Editing a nanobody against a bacterial Fe-S metabolism associated domain-containing protein

The target was a bacterial Fe-S metabolism associated domain-containing protein with the sequence: MSKIEKWRDEFSFLEGNDRLMYIIDLAKNKTSLPVELRTEDRLVKGCMSQIWIDVGLVEDIVRVYYDSDAMITKGITSVICDCFSDISLSEALAITRDDLNQLGIKELLTAQRRNGLSSLIGNIQTRLQRL

The binder, a nanobody numbered sequentially along its chain, began as: QVQLQESGGGLVQPGGSLRLSCAASGDFSDIQGMGWYRQAPGHQRELVAVKLSEDHILYTESVKGRFTISRDNARKMVYLQMNSLKPEDTAVYYCNAKARRRGGRPRDFDTYWGQGTQVTVSS

Structure prediction before any mutation:
């Protein structure tokens, strides 16, 4: 079962505000980037909240590093980043926006946050392509 | 048809404990998650605790540290241990589950609800 399918199944148990509450709860236990790594070149453009992203390879396995200044944004970012993490680069490059739409996160967001979500996904994909 | 049957509700004094049980039965292929919601008179139903997977449990803030959810996947049971009960916990408690109907499509999870069990915390 892919990470996308696992997240989709868990989120499908919850609706509306309960799903948002779960996303916020996920952020409370996540590792943050050290402050010195919250640099401008890691900052995702086009988001109202601040999101920092970095992507790397460890023995051909993708690792995605992130932080954010808002709990709901950090929770969403953690889920999106997890979907790209701990898999091969070729597998990560194959993930599409349509695949990620299965998560049921987009439908919970305002139009401005949907734009931010799109920017986040695009940033990760661009960084993966430079590896 | 999936049926959920709750038990274990009742009247208890403040500071007391109760253990709610819920059994799932019927024609289903798997259960993705089970949990408990509650509704007090004049209030909307609220999530109390849900167990989404082995590693993912969500509690509403007001019950953290006092309530514990657990599941027995083999017996299709979910439990709610409620300790240090307060008058504010008085409500009807509903078991819920998401289950895939036997013969249903992979994305065909339905939500099922029990009939509810009354918990009353009063001196």
């Amino acid at each position: 079962m892919s990470k996308i399918e696992k997240w989709r199944d868990e989120f499908s148990f919850l609706e509306g505000n309960d799903r948002l509450m779960y996303i916020i709860d996920l952020a409370k236990n996540k590792t943050s980037l050290p402050v010195e790594l919250r640099t401008e070149d890691r900052l995702v453009k086009g988001c109202m909240s601040q999101i920092w992203i970095d992507v790397g390879l460890v023995e051909d396995i993708v690792r995605v590093y992130y932080d954010s200044d808002a709990m709901i944004t950090k929770g969403i970012t953690s889920v999106i980043c997890d979907c790209f993490s701990d898999i091969s680069l070729s597998e990560a490059l194959a993930i599409t926006r349509d695949d990620l739409n299965q998560l049921g996160i987009k439908e919970l967001l305002t139009a401005q946050r949907r734009n931010g979500l799109s920017s986040l996904i695009g940033n990760i994909q661009t960084r993966l392509q430079r590896l | 048809q999936v049926q959920l049957q709750e038990s274990g509700g009742g009247l208890v004094q403040p500071g007391g404990s109760l253990r709610l049980s819920c059994a799932a039965s019927g024609d289903f292929s798997d259960i993705q998650g089970m949990g408990w919601y509650r509704q007090a008179p004049g209030h909307q139903r609220e999530l109390v605790a849900v167990k989404l997977s082995e590693d993912h449990i969500l509690y509403t803030e007001s019950v953290k540290g006092r309530f514990t959810i657990s599941r027995d996947n083999a017996r299709k049971m979910v439990y709610l241990q409620m300790n240090s009960l307060k008058p504010e916990d008085t409500a009807v408690y509903y078991c819920n589950a998401k289950a895939r109907r036997r013969g249903g499509r992979p994305r065909d999870f339905d939500t099922y609800w029990g009939q509810g069990t009354q918990v009353t915390v009063s001196s």

All structures and effects on binding were computational judgments of a modelled interface, not measurements.

The first round made the binder edits p.Gly33Asn/p.Leu52Trp/p.Leu58Ala. Gly33 in CDR1 had grazed target Phe13. In CDR2, Leu52 had rested against target Glu10, Phe13, Leu14 and Tyr22, and Leu58 against target Met21, Tyr22 and Asp25. Together the edits were predicted to disfavor binding strongly relative to the parent, the best design so far. No reliable complex emerged, and no single edit could be blamed.

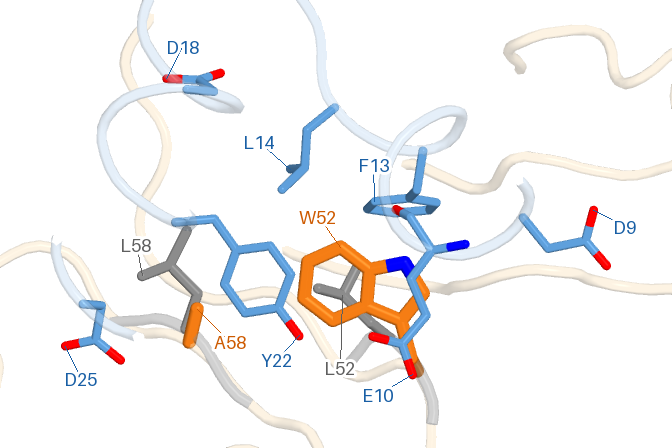
The edits p.Leu52Trp/p.Leu58Ala are overlaid on the parent's pose, with old side chains gray, new ones orange, and target residues, including Phe13, Tyr22 and Asp25, blue. The close-ups each come from a single predicted structure, whose polar contacts are dashed; the text follows the consensus of the predictions, so the two can differ.

Round two applied p.Leu52Asp alone to the leucine lying among target Glu10, Phe13, Leu14 and Tyr22. Carrying it, the binder was expected to bind far worse than the parent, and its placement became uncertain. A carboxylate was probably costly to bury among nonpolar side chains, especially beside the target's acidic Glu10.

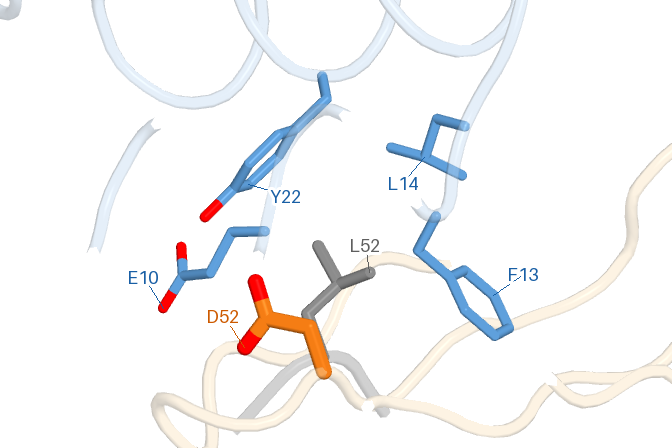
The edit p.Leu52Asp is overlaid on the parent's pose beside target Glu10, Phe13, Leu14 and Tyr22.

Round three, p.Gly33Asn/p.Leu52His/p.Leu58Ile, revisited the glycine near target Phe13 and both leucines touching target Tyr22. Following these edits, predicted binding was greatly reduced. Without a dependable pose the cause stayed open, although polar histidine may have suited the greasy patch poorly.

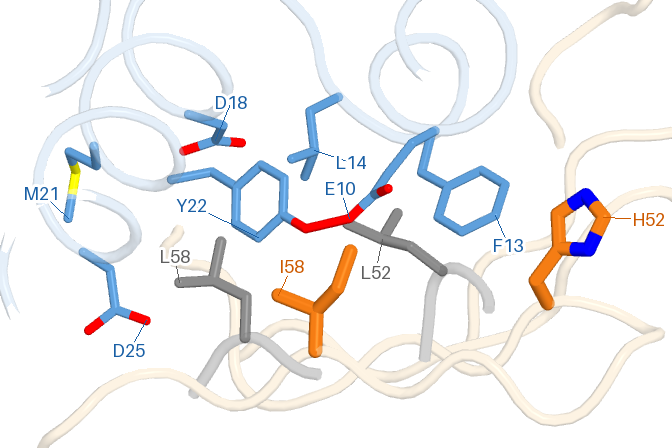
The edits p.Leu52His/p.Leu58Ile appear with target residues including Phe13, Met21 and Tyr22.

In round four, p.Gln32Met/p.Leu58Gly replaced a glutamine lying against target Asp9 and the leucine spanning target Met21, Tyr22 and Asp25. The pair strongly disfavored binding in the model, leaving no credible arrangement. Losing the leucine side chain plausibly removed useful packing, but its effect was not isolated.

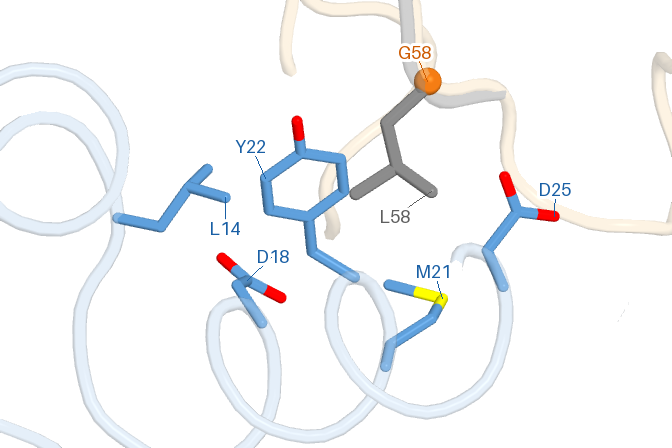
The edit p.Leu58Gly is overlaid on the parent's pose near target Met21, Tyr22 and Asp25.

Round five introduced p.Gly35Ser/p.Ser53Asn/p.Asn96Asp. Binder Ser53 had hydrogen-bonded to target Glu10, while Gly35 and Asn96 had only brushed target Phe13. With these edits, the binder was predicted to bind much worse than the parent and could not be placed reliably. A disturbed hydrogen bond or crowding near the target's ring might have contributed.

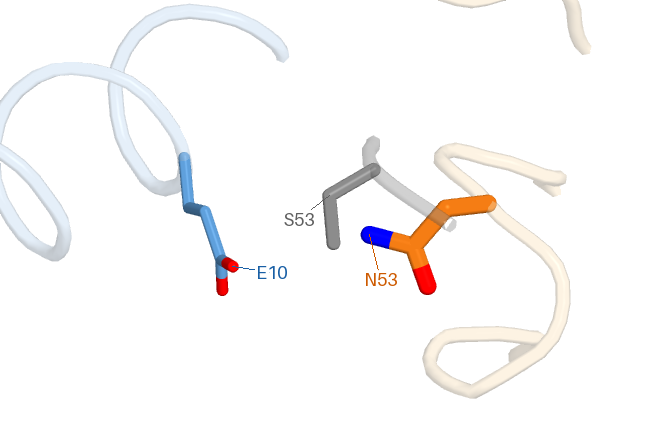
The edit p.Ser53Asn appears with target Glu10.

Round six, p.Gln32His/p.Asn96Tyr/p.Ala97Leu, changed the glutamine on target Asp9 and two CDR3 residues at the fringe of target Phe13. Afterward, computed binding was sharply reduced. No trustworthy structure was available to show whether the larger side chains had lacked room.

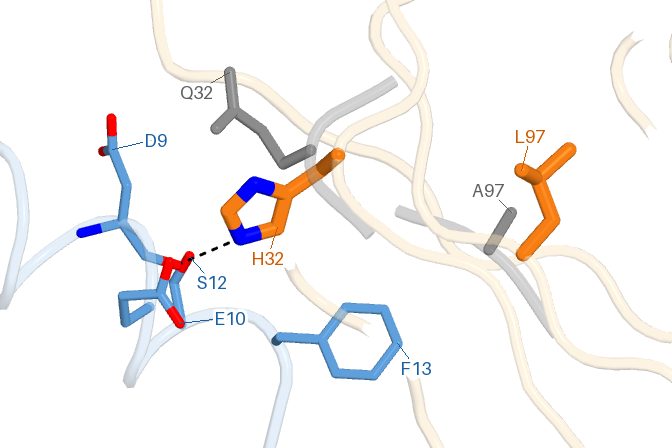
The edits p.Gln32His/p.Ala97Leu appear with target Asp9, Glu10, Ser12 and Phe13.

Round seven combined p.Gln32Asn/p.Val50Ile/p.His56Phe. Gln32 had touched target Asp9, and Val50 target Phe13, while His56 had leaned on target Trp7 and hydrogen-bonded to target Glu10 and Tyr22. The set was predicted to disfavor binding heavily, and the pose was unresolved. Phenylalanine could not have supplied those hydrogen bonds, which offered one possible reason.

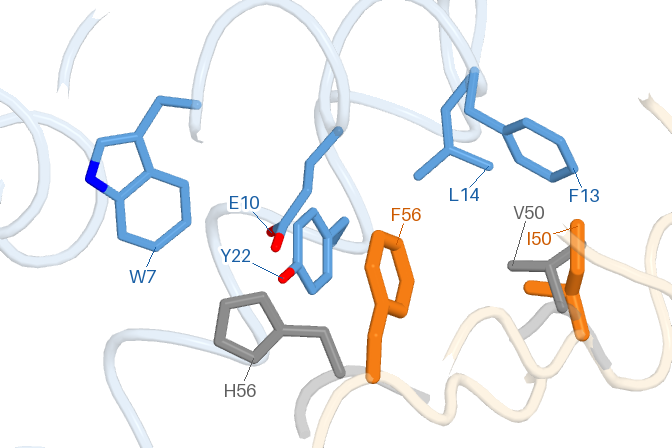
The edits p.Val50Ile/p.His56Phe appear with target Trp7, Glu10, Phe13, Leu14 and Tyr22.

Round eight made only p.Leu52Phe, at the contact with target Glu10, Phe13, Leu14 and Tyr22. Carrying it, the binder was expected to bind about as well as the parent, which was retained. The ring reached the same residues, suggesting that the patch tolerated another sizeable nonpolar group. However, binder Ser53 lost its hydrogen bond to target Glu10, His56 its packing against target Tyr22, and Lys98 its packing against target Ser12.

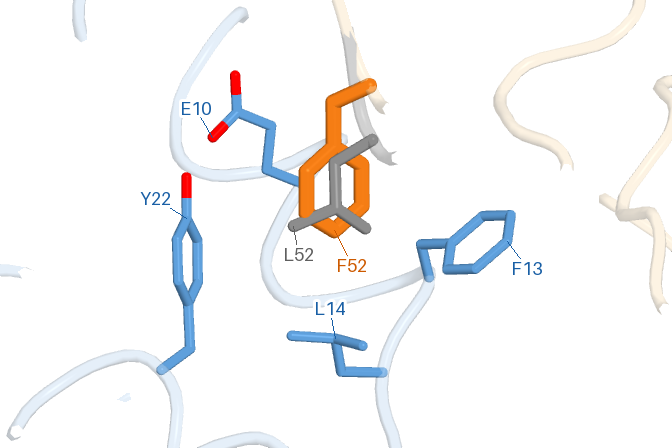
The edit p.Leu52Phe appears with target Glu10, Phe13, Leu14 and Tyr22.

Round nine brought p.Phe28Tyr/p.Asp55Glu/p.His56Asn. Of the old residues, only His56 had made steady contacts, with target Trp7, Glu10 and Tyr22. Following these edits, predicted binding was enhanced, and the variant became the parent. Asn56 kept the hydrogen bonds to target Glu10 and Tyr22 but packed only against Glu10, while binder Tyr28 and Glu55 found no lasting partner. A small amide apparently sufficed at position 56, though the contacts did not explain the gain.

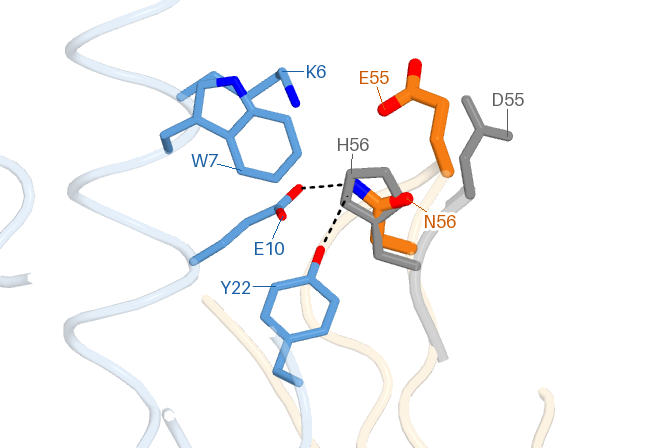
The edits p.Asp55Glu/p.His56Asn appear with target Lys6, Trp7, Glu10 and Tyr22.

In round ten, p.Gln32Lys/p.Ile57Thr replaced residues that, in the new parent, only skimmed target Asp9 and Asp25, respectively. The pair favored binding in the model and was carried forward. Lys32 lay against target Asp9 and formed a salt bridge with it, whereas Thr57 made no stable contact. Charge pairing was a plausible reason, but the two edits were not tested separately.

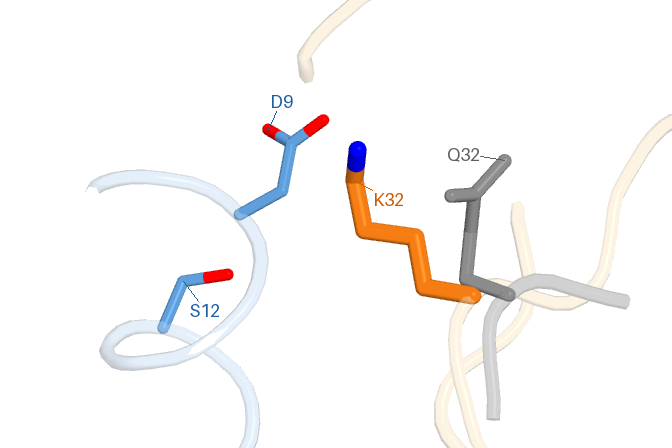
The edit p.Gln32Lys appears with target Asp9 and Ser12.

Round eleven tried p.Leu52Phe/p.Ser53Arg/p.Lys98Leu. Leu52 had occupied its usual patch, and Ser53 had hydrogen-bonded to target Glu10. Lys98 had touched target Phe13, hydrogen-bonded to the backbone of target Ser12 and paired with target Glu15. So edited, the binder was predicted to bind worse than the parent. Phe52 preserved the packing, but Arg53 held no steady contact and Leu98 kept only target Phe13. Because p.Leu52Phe had been neutral in an earlier parent, the lost polar interactions seemed the likelier cause.

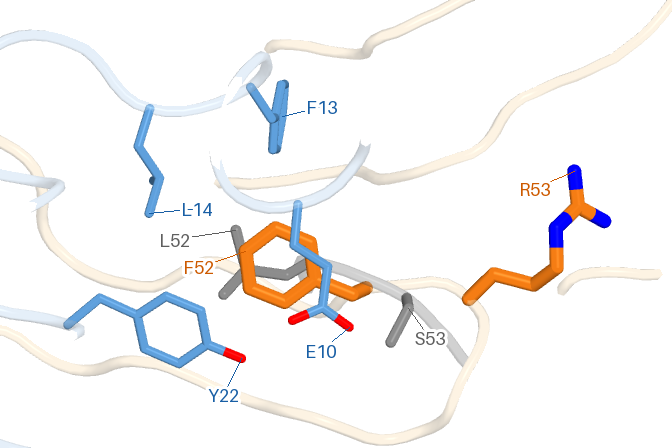
The edits p.Leu52Phe/p.Ser53Arg appear with target Glu10, Phe13, Leu14 and Tyr22.

Round twelve, p.Leu52Ala, shortened the side chain that met target Glu10, Phe13, Leu14 and Tyr22. Following this single edit, computed binding fell steeply, with no convincing pose. Nonpolar character alone seemed insufficient, since a methyl group probably could not fill the space that leucine or phenylalanine had occupied.

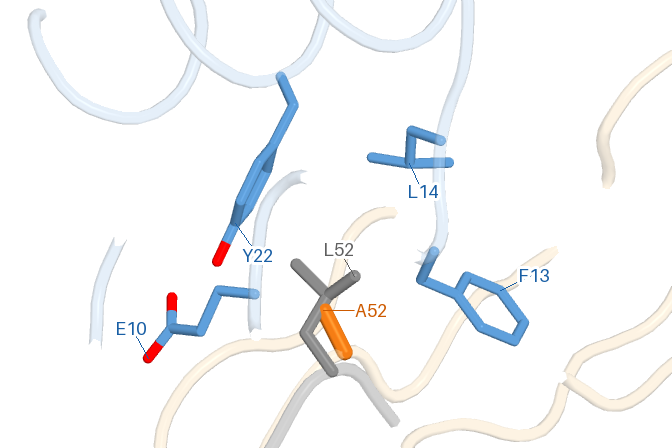
The edit p.Leu52Ala appears with target Glu10, Phe13, Leu14 and Tyr22.

Round thirteen made p.Asp30Ser at a CDR1 residue with no persistent target contact. The edit was predicted to favor binding and passed into the parent. Ser30 also lacked a steady partner, but contacts shifted elsewhere. Binder Lys32 left target Asp9 for Phe13, and binder Val50 lost its packing against that ring. Binder Arg100 took up a salt bridge with target Asp9, although it also neared the like-charged target Arg8. Removing the negative charge may have helped indirectly, by letting the loops settle differently.

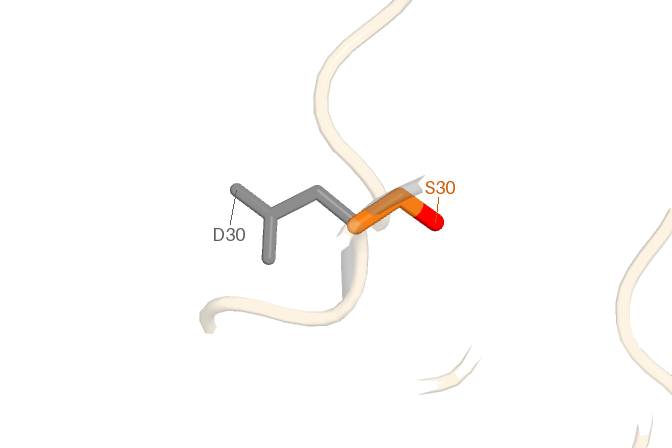
The edit p.Asp30Ser appears with no target residue near enough to draw.

Round fourteen introduced p.Lys32Phe/p.Gly33Pro/p.Thr57Glu. Lys32 had rested on target Phe13, Gly33 had grazed it, and Thr57 had brushed target Asp25. Carrying these edits, the binder was expected to bind worse than the parent. Pro33 now pressed against target Phe13, but Phe32 scarcely reached it, and Glu57 remained marginal. Binder Pro106 lost its packing against target Arg8, and binder Arg107 replaced Arg100 near that positive charge while losing its salt bridge to target Glu107. These CDR3 changes may have outweighed the new packing.

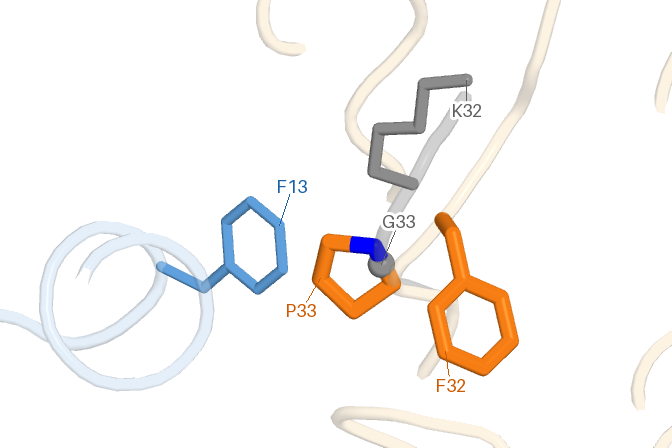
The edits p.Lys32Phe/p.Gly33Pro appear with target Phe13.

Round fifteen combined p.Gly33Ala/p.Leu58Val/p.Arg100Tyr. Gly33 had bordered target Phe13, Leu58 had covered target Leu14, Met21, Tyr22 and Asp25, and Arg100 had paired with target Asp9. Afterward, predicted binding was reduced. Ala33 gained packing against target Phe13, but Val58 reached only target Leu14 and Tyr22, and Tyr100 had no stable partner. Binder Pro106 and Arg107 shifted as in the previous round. Lost packing and lost salt bridges could both have mattered.

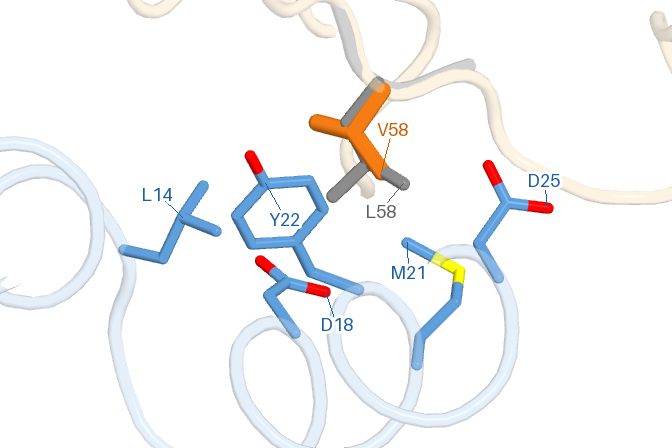
The edit p.Leu58Val appears with target Leu14, Asp18, Met21, Tyr22 and Asp25.

Round sixteen applied p.Leu58Phe alone to the leucine covering target Leu14, Met21, Tyr22 and Asp25. The edit disfavored binding in the model. Phe58 kept all those partners except Leu14, and binder Glu61 lost its salt bridge to target Lys28. The rigid ring probably followed this surface less closely than leucine did.

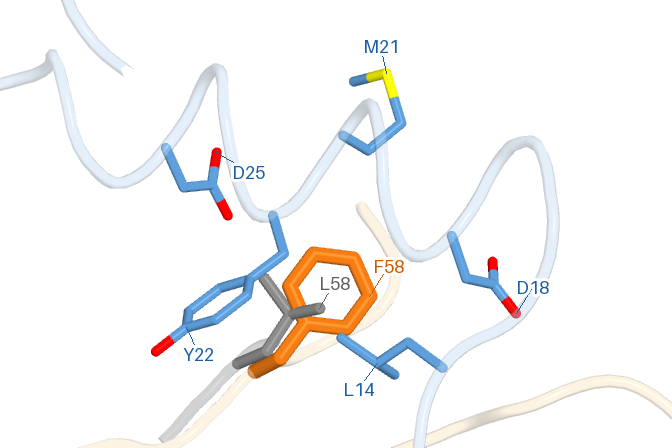
The edit p.Leu58Phe appears with target Leu14, Asp18, Met21, Tyr22 and Asp25.

The best design overall came from round thirteen, carried p.Phe28Tyr/p.Asp30Ser/p.Gln32Lys/p.Asp55Glu/p.His56Asn/p.Ile57Thr, and was predicted to bind far better than the starting nanobody. Its sequence was: QVQLQESGGGLVQPGGSLRLSCAASGDYSSIKGMGWYRQAPGHQRELVAVKLSEENTLYTESVKGRFTISRDNARKMVYLQMNSLKPEDTAVYYCNAKARRRGGRPRDFDTYWGQGTQVTVSS

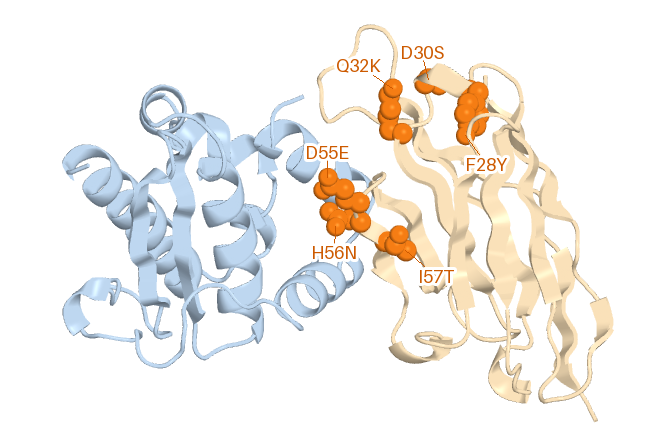
The whole final complex shows the target in pale blue and the binder in pale orange, with side chains that differ from the start as orange spheres.

Against this target, the predictions favored a nonpolar center, with binder Leu52 and Leu58 covering target Phe13, Leu14, Met21 and Tyr22. Position 52 accepted leucine or phenylalanine but fared badly with alanine or aspartate, and leucine outperformed phenylalanine at 58. Beside them, the favored designs had small hydrogen-bonding side chains: Ser53 for target Glu10, and Asn56 for target Glu10 and Tyr22. Binder Lys32, Lys98 and Phe109 added packing around target Phe13, and serine was preferred to aspartate at binder position 30.

Around that center, the confidently modelled final interface paired binder Glu61, Lys64, Lys98, Arg100 and Arg107 with target Lys28, Asp25, Glu15, Asp9 and Glu107, respectively. The predictions went against variants that gave up such pairs, shortened binder Leu58, or replaced binder Gly33 or Ser53, although those features always came with other changes and none was shown to be harmful by itself.